Interviewer: What surface does this minibinder cover on its target, the TetR transcriptional regulator CgmR-like C-terminal domain-containing protein from Stenotrophomonas?

Designer: A mostly helical patch, where alanines, glycines and leucines offer nonpolar surface among several arginines. All structures and outcomes here are computed predictions, not measurements.

Interviewer: The target sequence is: MSRPFPLLSTTEPANVPALASALTEFDRAVQALIAQDPDAYGRFSRAYVTAIFRACLLPPEPGAGTPRGRPDPEVAQALKQWIQAQLQLHPGEGDDHRLTAARRAAHGFWLQSMACPIDGDGQPRAARLLEGLLALTRPL

The starting binder, our first parent sequence, is: SKELFKLKKDFEELKNKLFKLWEELLEMSAKNGDFDDKVVDMILKMSDVIEEVYFGDDDEDIEKIIKKMRKVIKEAMKLIKYIKEEDEDDDDDQ

Folding the sequences together gives this model.
């Protein structure tokens, strides 16, 4: 529904207002995906995976800083804390090995995209990975 | 030092191989549409090591992380080989 935005695209050390704003926008995207999803099983994990890949596949906005090397550790920590809070609201998803593998793979993809931004040659591969991870979030 | 330079070069080569195998495993699993428990467990193991690669934060740990990467790469290669051999046996008539 809402257009994905670049996830945590700042390259600066933790700027609490900018980090809080970026995480709020990401949360809004995830909650919109959850609201549209009729399948209760894996709903959060599926929304998280989708939102991460959409953010990583968008071109950087003009004038926005380019993520380099590894993500800012405070940004990464804030995202991990946000995920844990969401898992408390979606019982069972934290203990499910398949859903956990999907979320951890999406997190790894995000880390890689910060180090090596995805170009046109990488977009079809990213789309295939997304499809596979979404399949992992569906019931057997 | 020359020894540290070699360690950093090994680290980068292993990191690249780790990510390539991780992506290959995910793509193979997506093709099947049904993830085997062994594959799910390997994705989790590899994801744990990937996180240490990005957040293991000192040169003092570089040898430890290299050893973890070598171990999980070896295990992942065995699993990928096993999957490819099963795919050949399972029929590719279609």
């Amino acid at each position: 529904m809402s257009r994905p935005f670049p996830l945590l695209s700042t390259t600066e050390p933790a700027n609490v207002p900018a980090l809080a704003s970026a995480l709020t926008e990401f949360d809004r995207a995830v909650q919109a995906l959850i609201a549209q999803d009729p399948d209760a099983y894996g709903r959060f994990s599926r929304a998280y995976v989708t939102a991460i890949f959409r953010a990583c596949l968008l071109p950087p906005e003009p004038g926005a800083g380019t993520p380099r090397g590894r993500p800012d550790p405070e940004v990464a920590q804030a995202l991990k804390q946000w995920i844990q809070a969401q898992l408390q609201l979606h019982p069972g998803e934290g203990d499910d090995h398949r859903l956990t593998a999907a979320r951890r793979a999406a997190h790894g993809f995000w880390l890689q995209s910060m180090a090596c931004p995805i170009d046109g040659d990488g977009q079809p591969r990213a789309a295939r990975l997304l499809e596979g991870l979404l399949a992992l979030t569906r019931p057997l | 030092s020359k020894e540290l330079f070699k360690l950093k070069k090994d680290f980068e080569e292993l990191k690249n191989k780790l990510f390539k195998l991780w992506e290959e495993l995910l793509e193979m699993s997506a093709k099947n549409g049904d993830f085997d428990d062994k594959v799910v467990d390997m994705i989790l193991k590899m994801s744990d090591v990937i996180e240490e690669v990005y957040f293991g934060d000192d040169d003092e740990d570089i040898e430890k992380i290299i050893k973890k990467m070598r171990k999980v790469i070896k295990e992942a290669m065995k699993l990928i080989k096993y999957i490819k051999e099963e795919d050949e046996d399972d029929d590719d008539d279609q």

The first candidate changes the binder by W22->F/L26->I/V40->A/Y54->A. What happens?

Designer: On the target, W22 contacts A105, G108 and F109; L26 meets A105 and L129; V40 meets H97 and R98; and Y54 touches L111 and hydrogen-bonds to R70 and Q112. The candidate scores below the parent sequence. I26 reaches target L129, G132 and L133, but F22 keeps only A105, A54 only L111, and A40 nothing steady. Lost packing may be responsible, though no single change can be blamed.

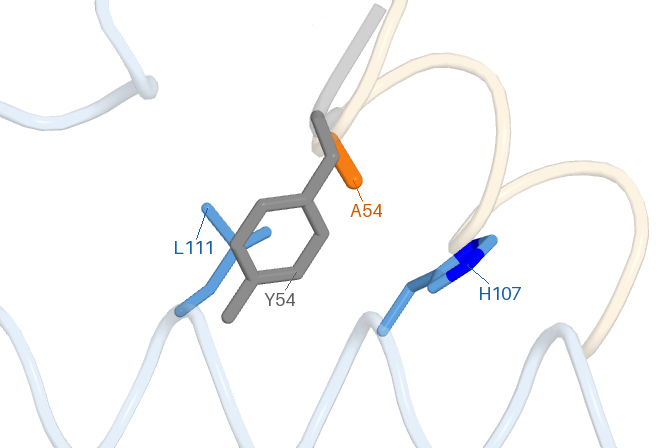
Y54->A near target H107 and L111, with the old binder overlaid on the new pose, the old side chain gray, the new orange and target residues blue. These views use one predicted model apiece and draw its polar contacts as dashes; only those that persist from model to model count as bonds in the text.

Interviewer: What about D34->Y/F35->L/S47->L/D48->I?

Designer: D34 has no steady partner. F35 rests on target G132 and L136, with a backbone hydrogen bond to R98, while S47 touches target R104 and D48 forms a salt bridge with it. Predicted binding is far weaker. The binder cannot be placed reliably, so losing the acid beside R104 is only a possible cause.

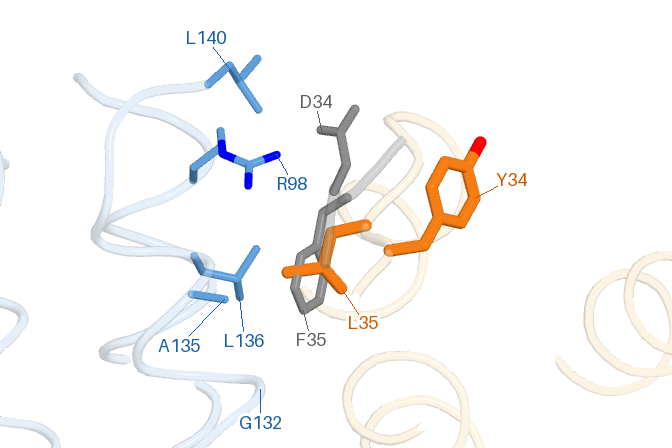
F35->L and D34->Y with target R98, G132 and L136.

Interviewer: And F35->Y alone, at that loop contact with target R98, G132 and L136?

Designer: It scores level with the parent sequence and is not kept. Tyrosine preserves those contacts and adds a hydrogen bond to the G132 backbone. Such a bond replaces bonds to water, which may explain why it brings no net gain.

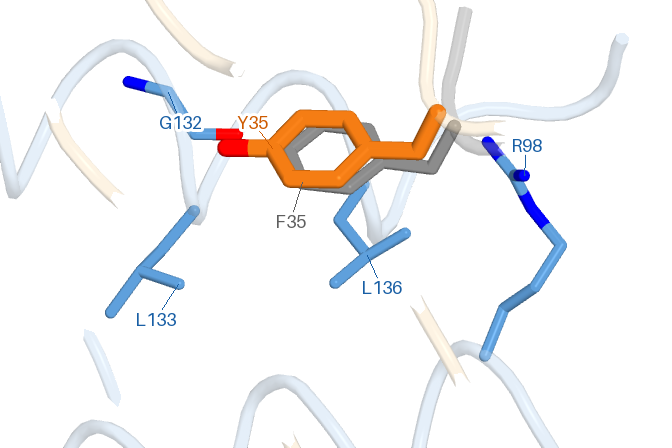
F35->Y beside target R98, G132 and L136.

Interviewer: How does Y54->A/G56->F/D58->S/D59->M fare?

Designer: Y54 engages target R70, L111 and Q112, G56 grazes R70, and neither aspartate has a lasting contact. The modelled interaction gets stronger, and this becomes the parent sequence. A54 keeps only L111, and the new loop residues make little contact. Elsewhere, binder L44 gains target R104 and binder E51 gains target L111. The second helix may settle better, but the contacts do not identify which change helps.

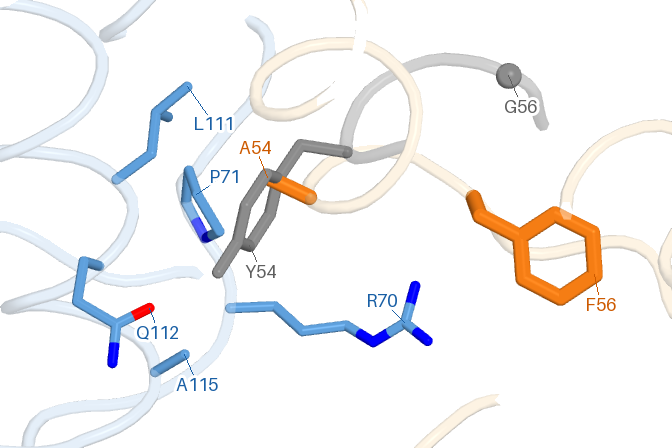
Y54->A and G56->F near target R70, L111 and Q112.

Interviewer: What comes of W22->F/E23->M/L25->V/F35->H?

Designer: W22 covers target A105, G108 and F109, E23 pairs with target R125, L25 has no partner, and F35 holds target R98, G132 and L136. Predicted binding is about unchanged, so the parent sequence stays. M23 spreads across target F109, Q112, R125 and L129, while F22 loses F109 and H35 disengages. Gains and losses plausibly cancel.

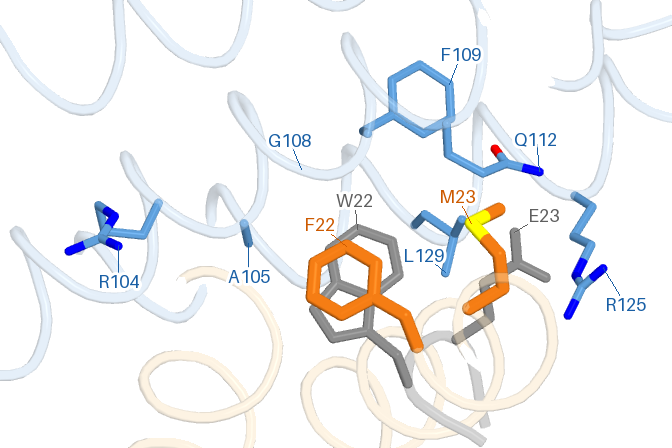
E23->M and W22->F with target A105, F109, R125 and L129.

Interviewer: D48->E lengthens the acid paired with target R104. Does that matter?

Designer: The candidate scores about the same, and D48 stays. Glutamate makes the same salt bridge, suggesting that the flexible arginine accommodates either length.

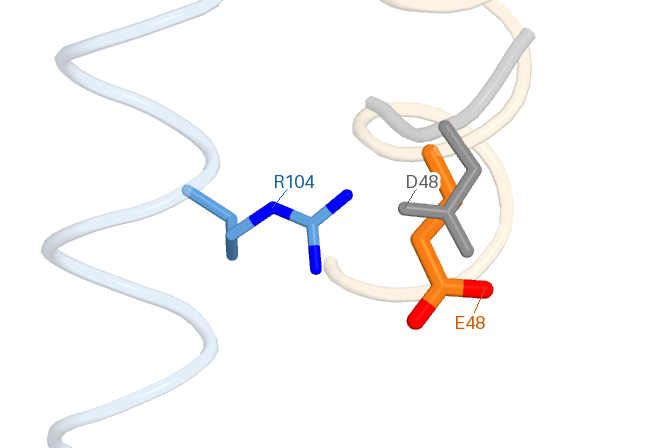
D48->E beside target R104.

Interviewer: What about F35->L/L44->F/F55->L/F56->Y?

Designer: F35 meets target R98, G132 and L136; L44 lies against target H97, T100, A101 and R104; F55 covers target P71, A76 and L111; and F56 brushes target R70. The modelled interaction gets weaker. L35 retains only L136, whereas F44 and L55 keep their partners and Y56 gains packing and a backbone hydrogen bond with R70. The loss at 35 or a poorer fit of the resized side chains could be the cause.

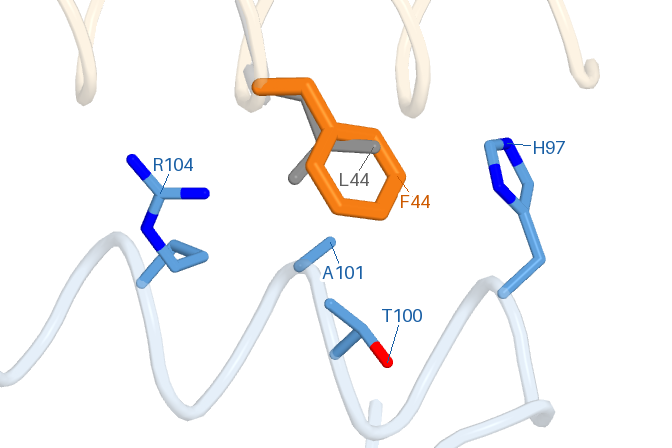
L44->F against target H97, T100, A101 and R104.

Interviewer: And F19->L/E27->P?

Designer: F19 leans on target Q112, and E27 forms a salt bridge with target R128. This scores far below the parent sequence. L19 adds target G108 and L111, but P27 loses the bridge, and binder V40 leaves target H97 and R98. Proline lacks the backbone hydrogen a helix uses for bonding, so it may also distort the first helix here.

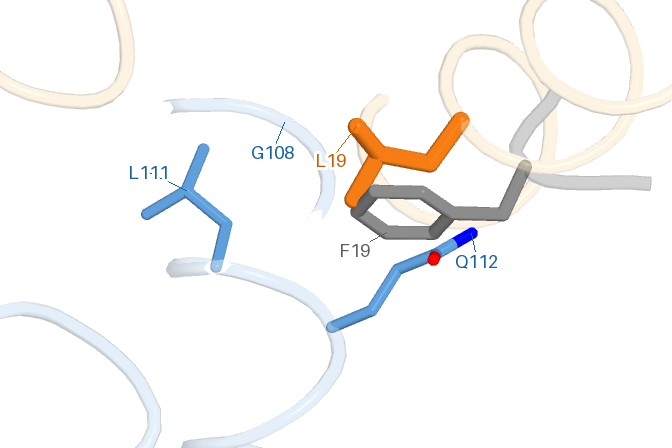
F19->L near target G108, L111 and Q112.

Interviewer: K20->E reverses a charge that has no steady target contact. What follows?

Designer: Predicted binding is weaker. E20 has no steady partner either, so the contacts leave this unexplained.

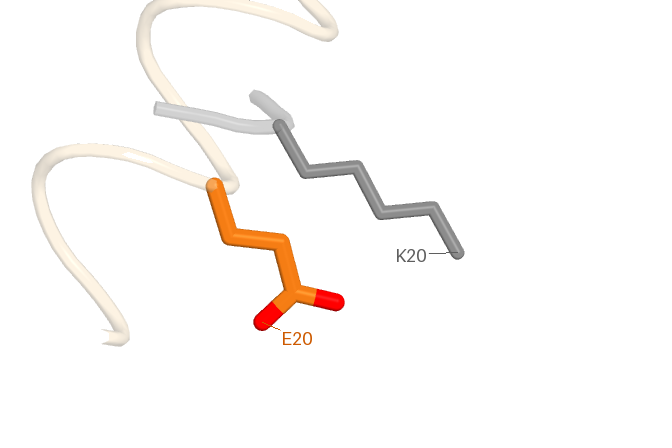
K20->E, with no target residue close enough to draw.

Interviewer: How about E23->Y/D41->N/L44->A/E51->P?

Designer: E23 pairs with target R125, D41 hydrogen-bonds to target H97, and L44 covers target H97, T100, A101 and R104. E51 bridges target K80 and R104 and touches H107 and L111. The modelled interaction gets much weaker. Y23 finds target Q112, R125 and L129, and N41 keeps its bond, but A44 retains only A101 and P51 only L111. Lost packing, lost salt bridges and a helical proline probably combine.

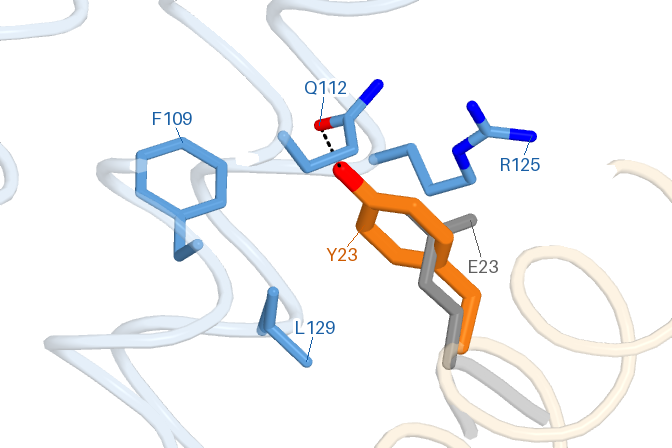
E23->Y among target F109, Q112, R125 and L129.

Interviewer: What does F19->L/S47->E/A54->Y/D57->Y do?

Designer: F19, S47 and A54 touch target Q112, R104 and L111 respectively, and D57 skims target R70. Predicted binding is much weaker. L19 keeps Q112, E47 adds target A105, Y54 adds R70, and Y57 sits free, while binder E51 loses L111. Larger residues at 47 and 54 might crowd the second helix, though neither is tested alone.

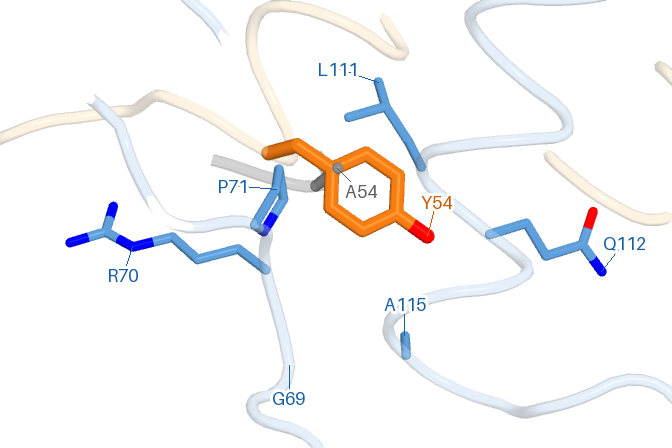
A54->Y near target R70, L111 and Q112.

Interviewer: And F19->L/E27->D/I43->L/L44->N?

Designer: F19 meets target Q112, E27 pairs with target R128, I43 lightly contacts target A101 and A105, and L44 covers the patch around A101. The candidate scores far below the parent sequence. L19 adds target G108 and L111, D27 keeps the bridge, and L43 grazes target L136. N44 hydrogen-bonds to target H97 and A101 but gives up T100 and R104, and binder E51 and F55 both leave L111. A polar amide may be a poor substitute for leucine here.

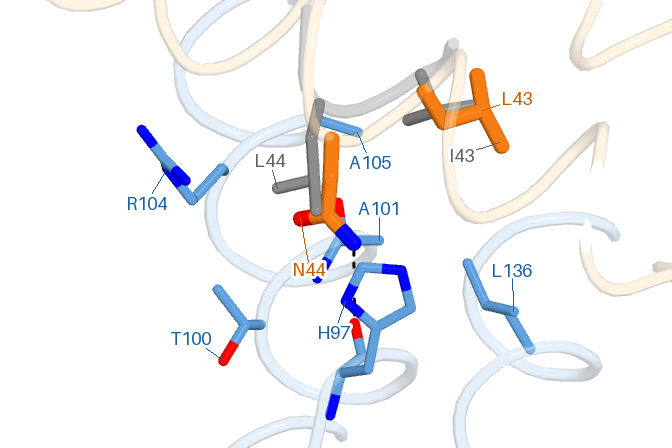
L44->N and I43->L with target H97, A101, R104 and L136.

Interviewer: What about L26->I by itself, where leucine now touches just target L129?

Designer: Predicted binding is stronger, and the change enters the parent sequence. Isoleucine contacts target L129, G132 and L133, so its different branching probably suits that helix, where glycine leaves room for a close approach. The same change appears in the first candidate, a reminder that a losing combination can hide a useful substitution.

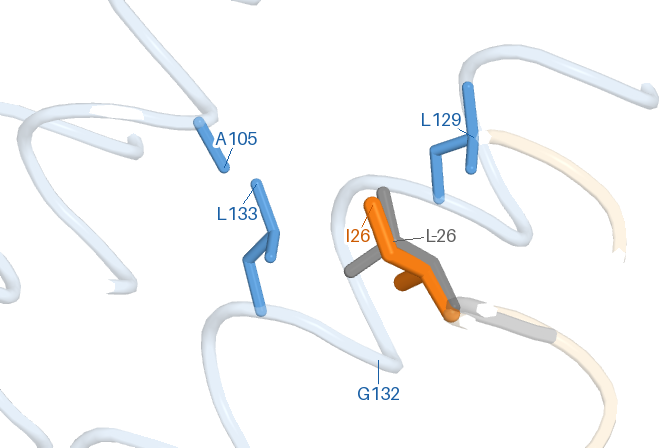
L26->I beside target L129, G132 and L133.

Interviewer: How does E23->A/S29->I compare?

Designer: E23 has a salt bridge to target R125 and touches L129, while S29 has no stable contact. This scores above the parent sequence and replaces it. A23 still touches R125, and I29 reaches target G132 and L136. Binder E27 picks up the R125 bridge, and binder A30 meets target E131. Extra nonpolar packing with the charge pairing preserved is a likely reason, although the two changes cannot be separated.

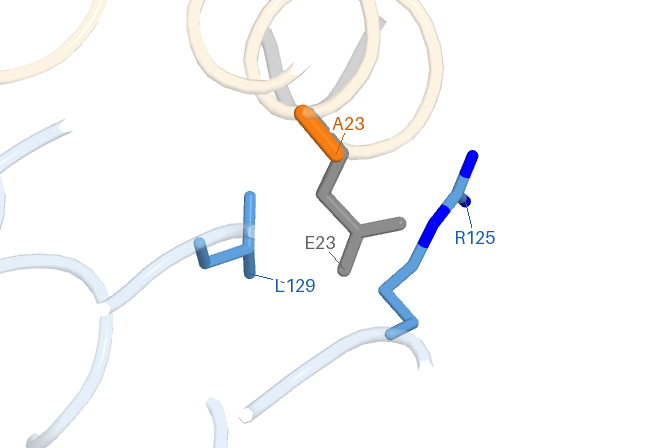
E23->A near target R125 and L129.

Interviewer: And D36->S/I50->M?

Designer: D36 has no regular partner, and I50 sits against target G108. The modelled interaction holds about steady, so neither is adopted. S36 stays free and M50 touches the same glycine, apparently doing the same job.

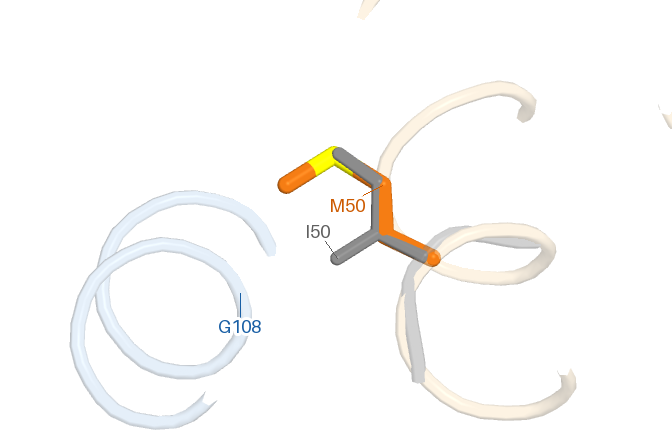
I50->M against target G108.

Interviewer: What happens with A23->E/I29->W/F35->Y/D41->E?

Designer: A23 touches target R125, I29 covers target G132 and L136, F35 now only brushes target R98, and D41 bonds to target H97. Predicted binding is far weaker. E23 regains the R125 bridge as binder E27 loses it, W29 shifts to target R98, A135 and L136, and Y35 and E41 hold nothing steadily. Tryptophan may be too bulky beside G132, and the lost H97 bond could contribute.

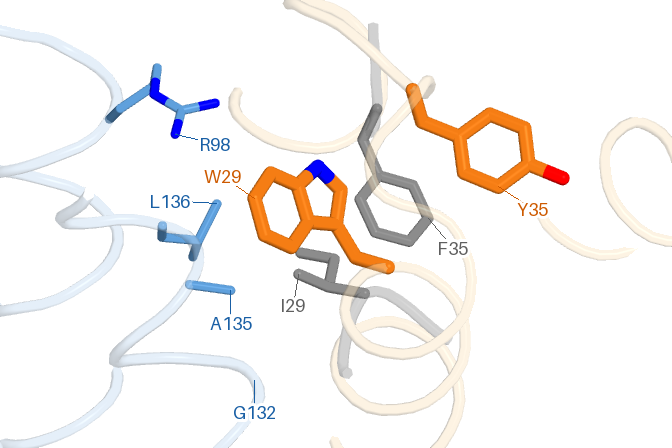
I29->W and F35->Y with target R98, G132, A135 and L136.

Interviewer: K8->E/D36->S alters two residues without steady target contacts. What is the result?

Designer: It scores on a par with the parent sequence, which stays. Binder F35 gains target L140, but both new residues remain unengaged, which probably explains the tolerance.

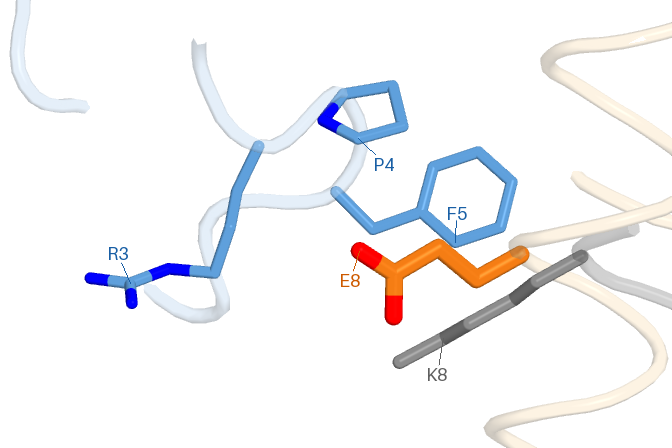
K8->E with target R3, P4 and F5.

Interviewer: And A30->P/I50->M, where the old residues touch target E131 and G108 respectively?

Designer: Predicted binding is essentially the same, and neither change is carried forward. P30 keeps E131 and adds target G132, while M50 keeps G108. Proline may be tolerated here because it lies near the end of the first helix.

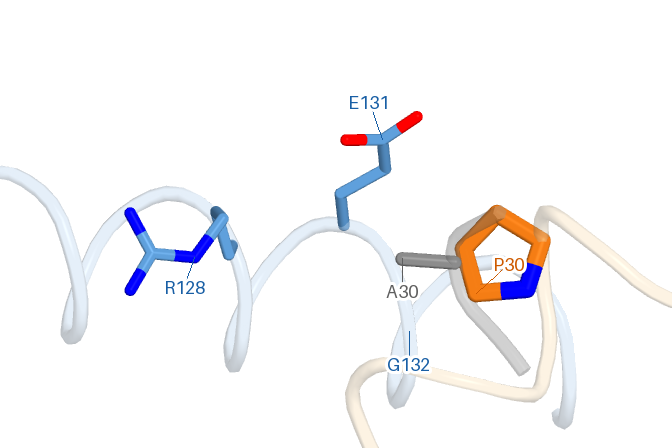
A30->P near target R128, E131 and G132.

Interviewer: Which design is best overall?

Designer: The one carrying E23->A/L26->I/S29->I/Y54->A/G56->F/D58->S/D59->M. It scores far above the start, with a confidently predicted interface.

Its sequence is: SKELFKLKKDFEELKNKLFKLWAELIEMIAKNGDFDDKVVDMILKMSDVIEEVAFFDSMEDIEKIIKKMRKVIKEAMKLIKYIKEEDEDDDDDQ

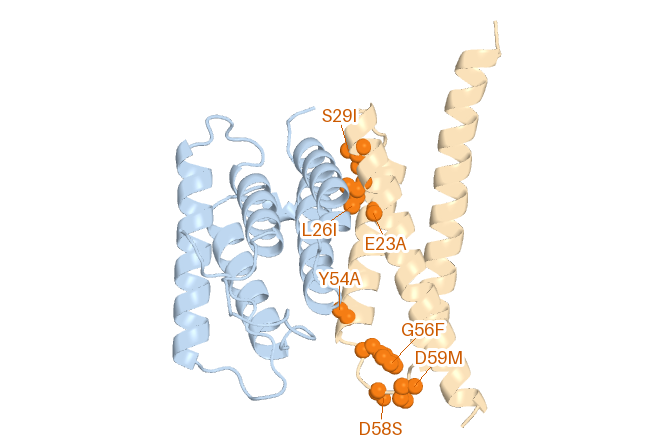
The whole final complex, with the target pale blue, the binder pale orange and side chains that differ from the start as orange spheres.

Interviewer: So what does this target want from a binder?

Designer: The predictions favor two helices that lay nonpolar side chains against the target's small residues and leucines, with acids facing its basic ones. On the binder's first helix, that means F19 on target Q112, an aromatic at 22 over target A105, and isoleucines at 26 and 29 along target L129, G132, L133 and L136. Only I26 shows its benefit in isolation. Alanine suffices at 23 when E27 pairs with target R125 and R128.

On the second helix, they favor V40 and D41 by target H97, leucine at 44 over target A101, either acid at 48 for target R104, and E51 between target K80 and R104. Isoleucine or methionine at 50 covers target G108, and small A54 and aromatic F55 share target L111.

Candidates fare much worse with proline at 27 or 51, alanine or asparagine at 44, leucine at 19 or tryptophan at 29, though each comes with other changes. K20->E lowers predicted binding on its own. Overall, the predictions favor close nonpolar fit and preserved salt bridges over simply adding bulk or hydrogen bonds.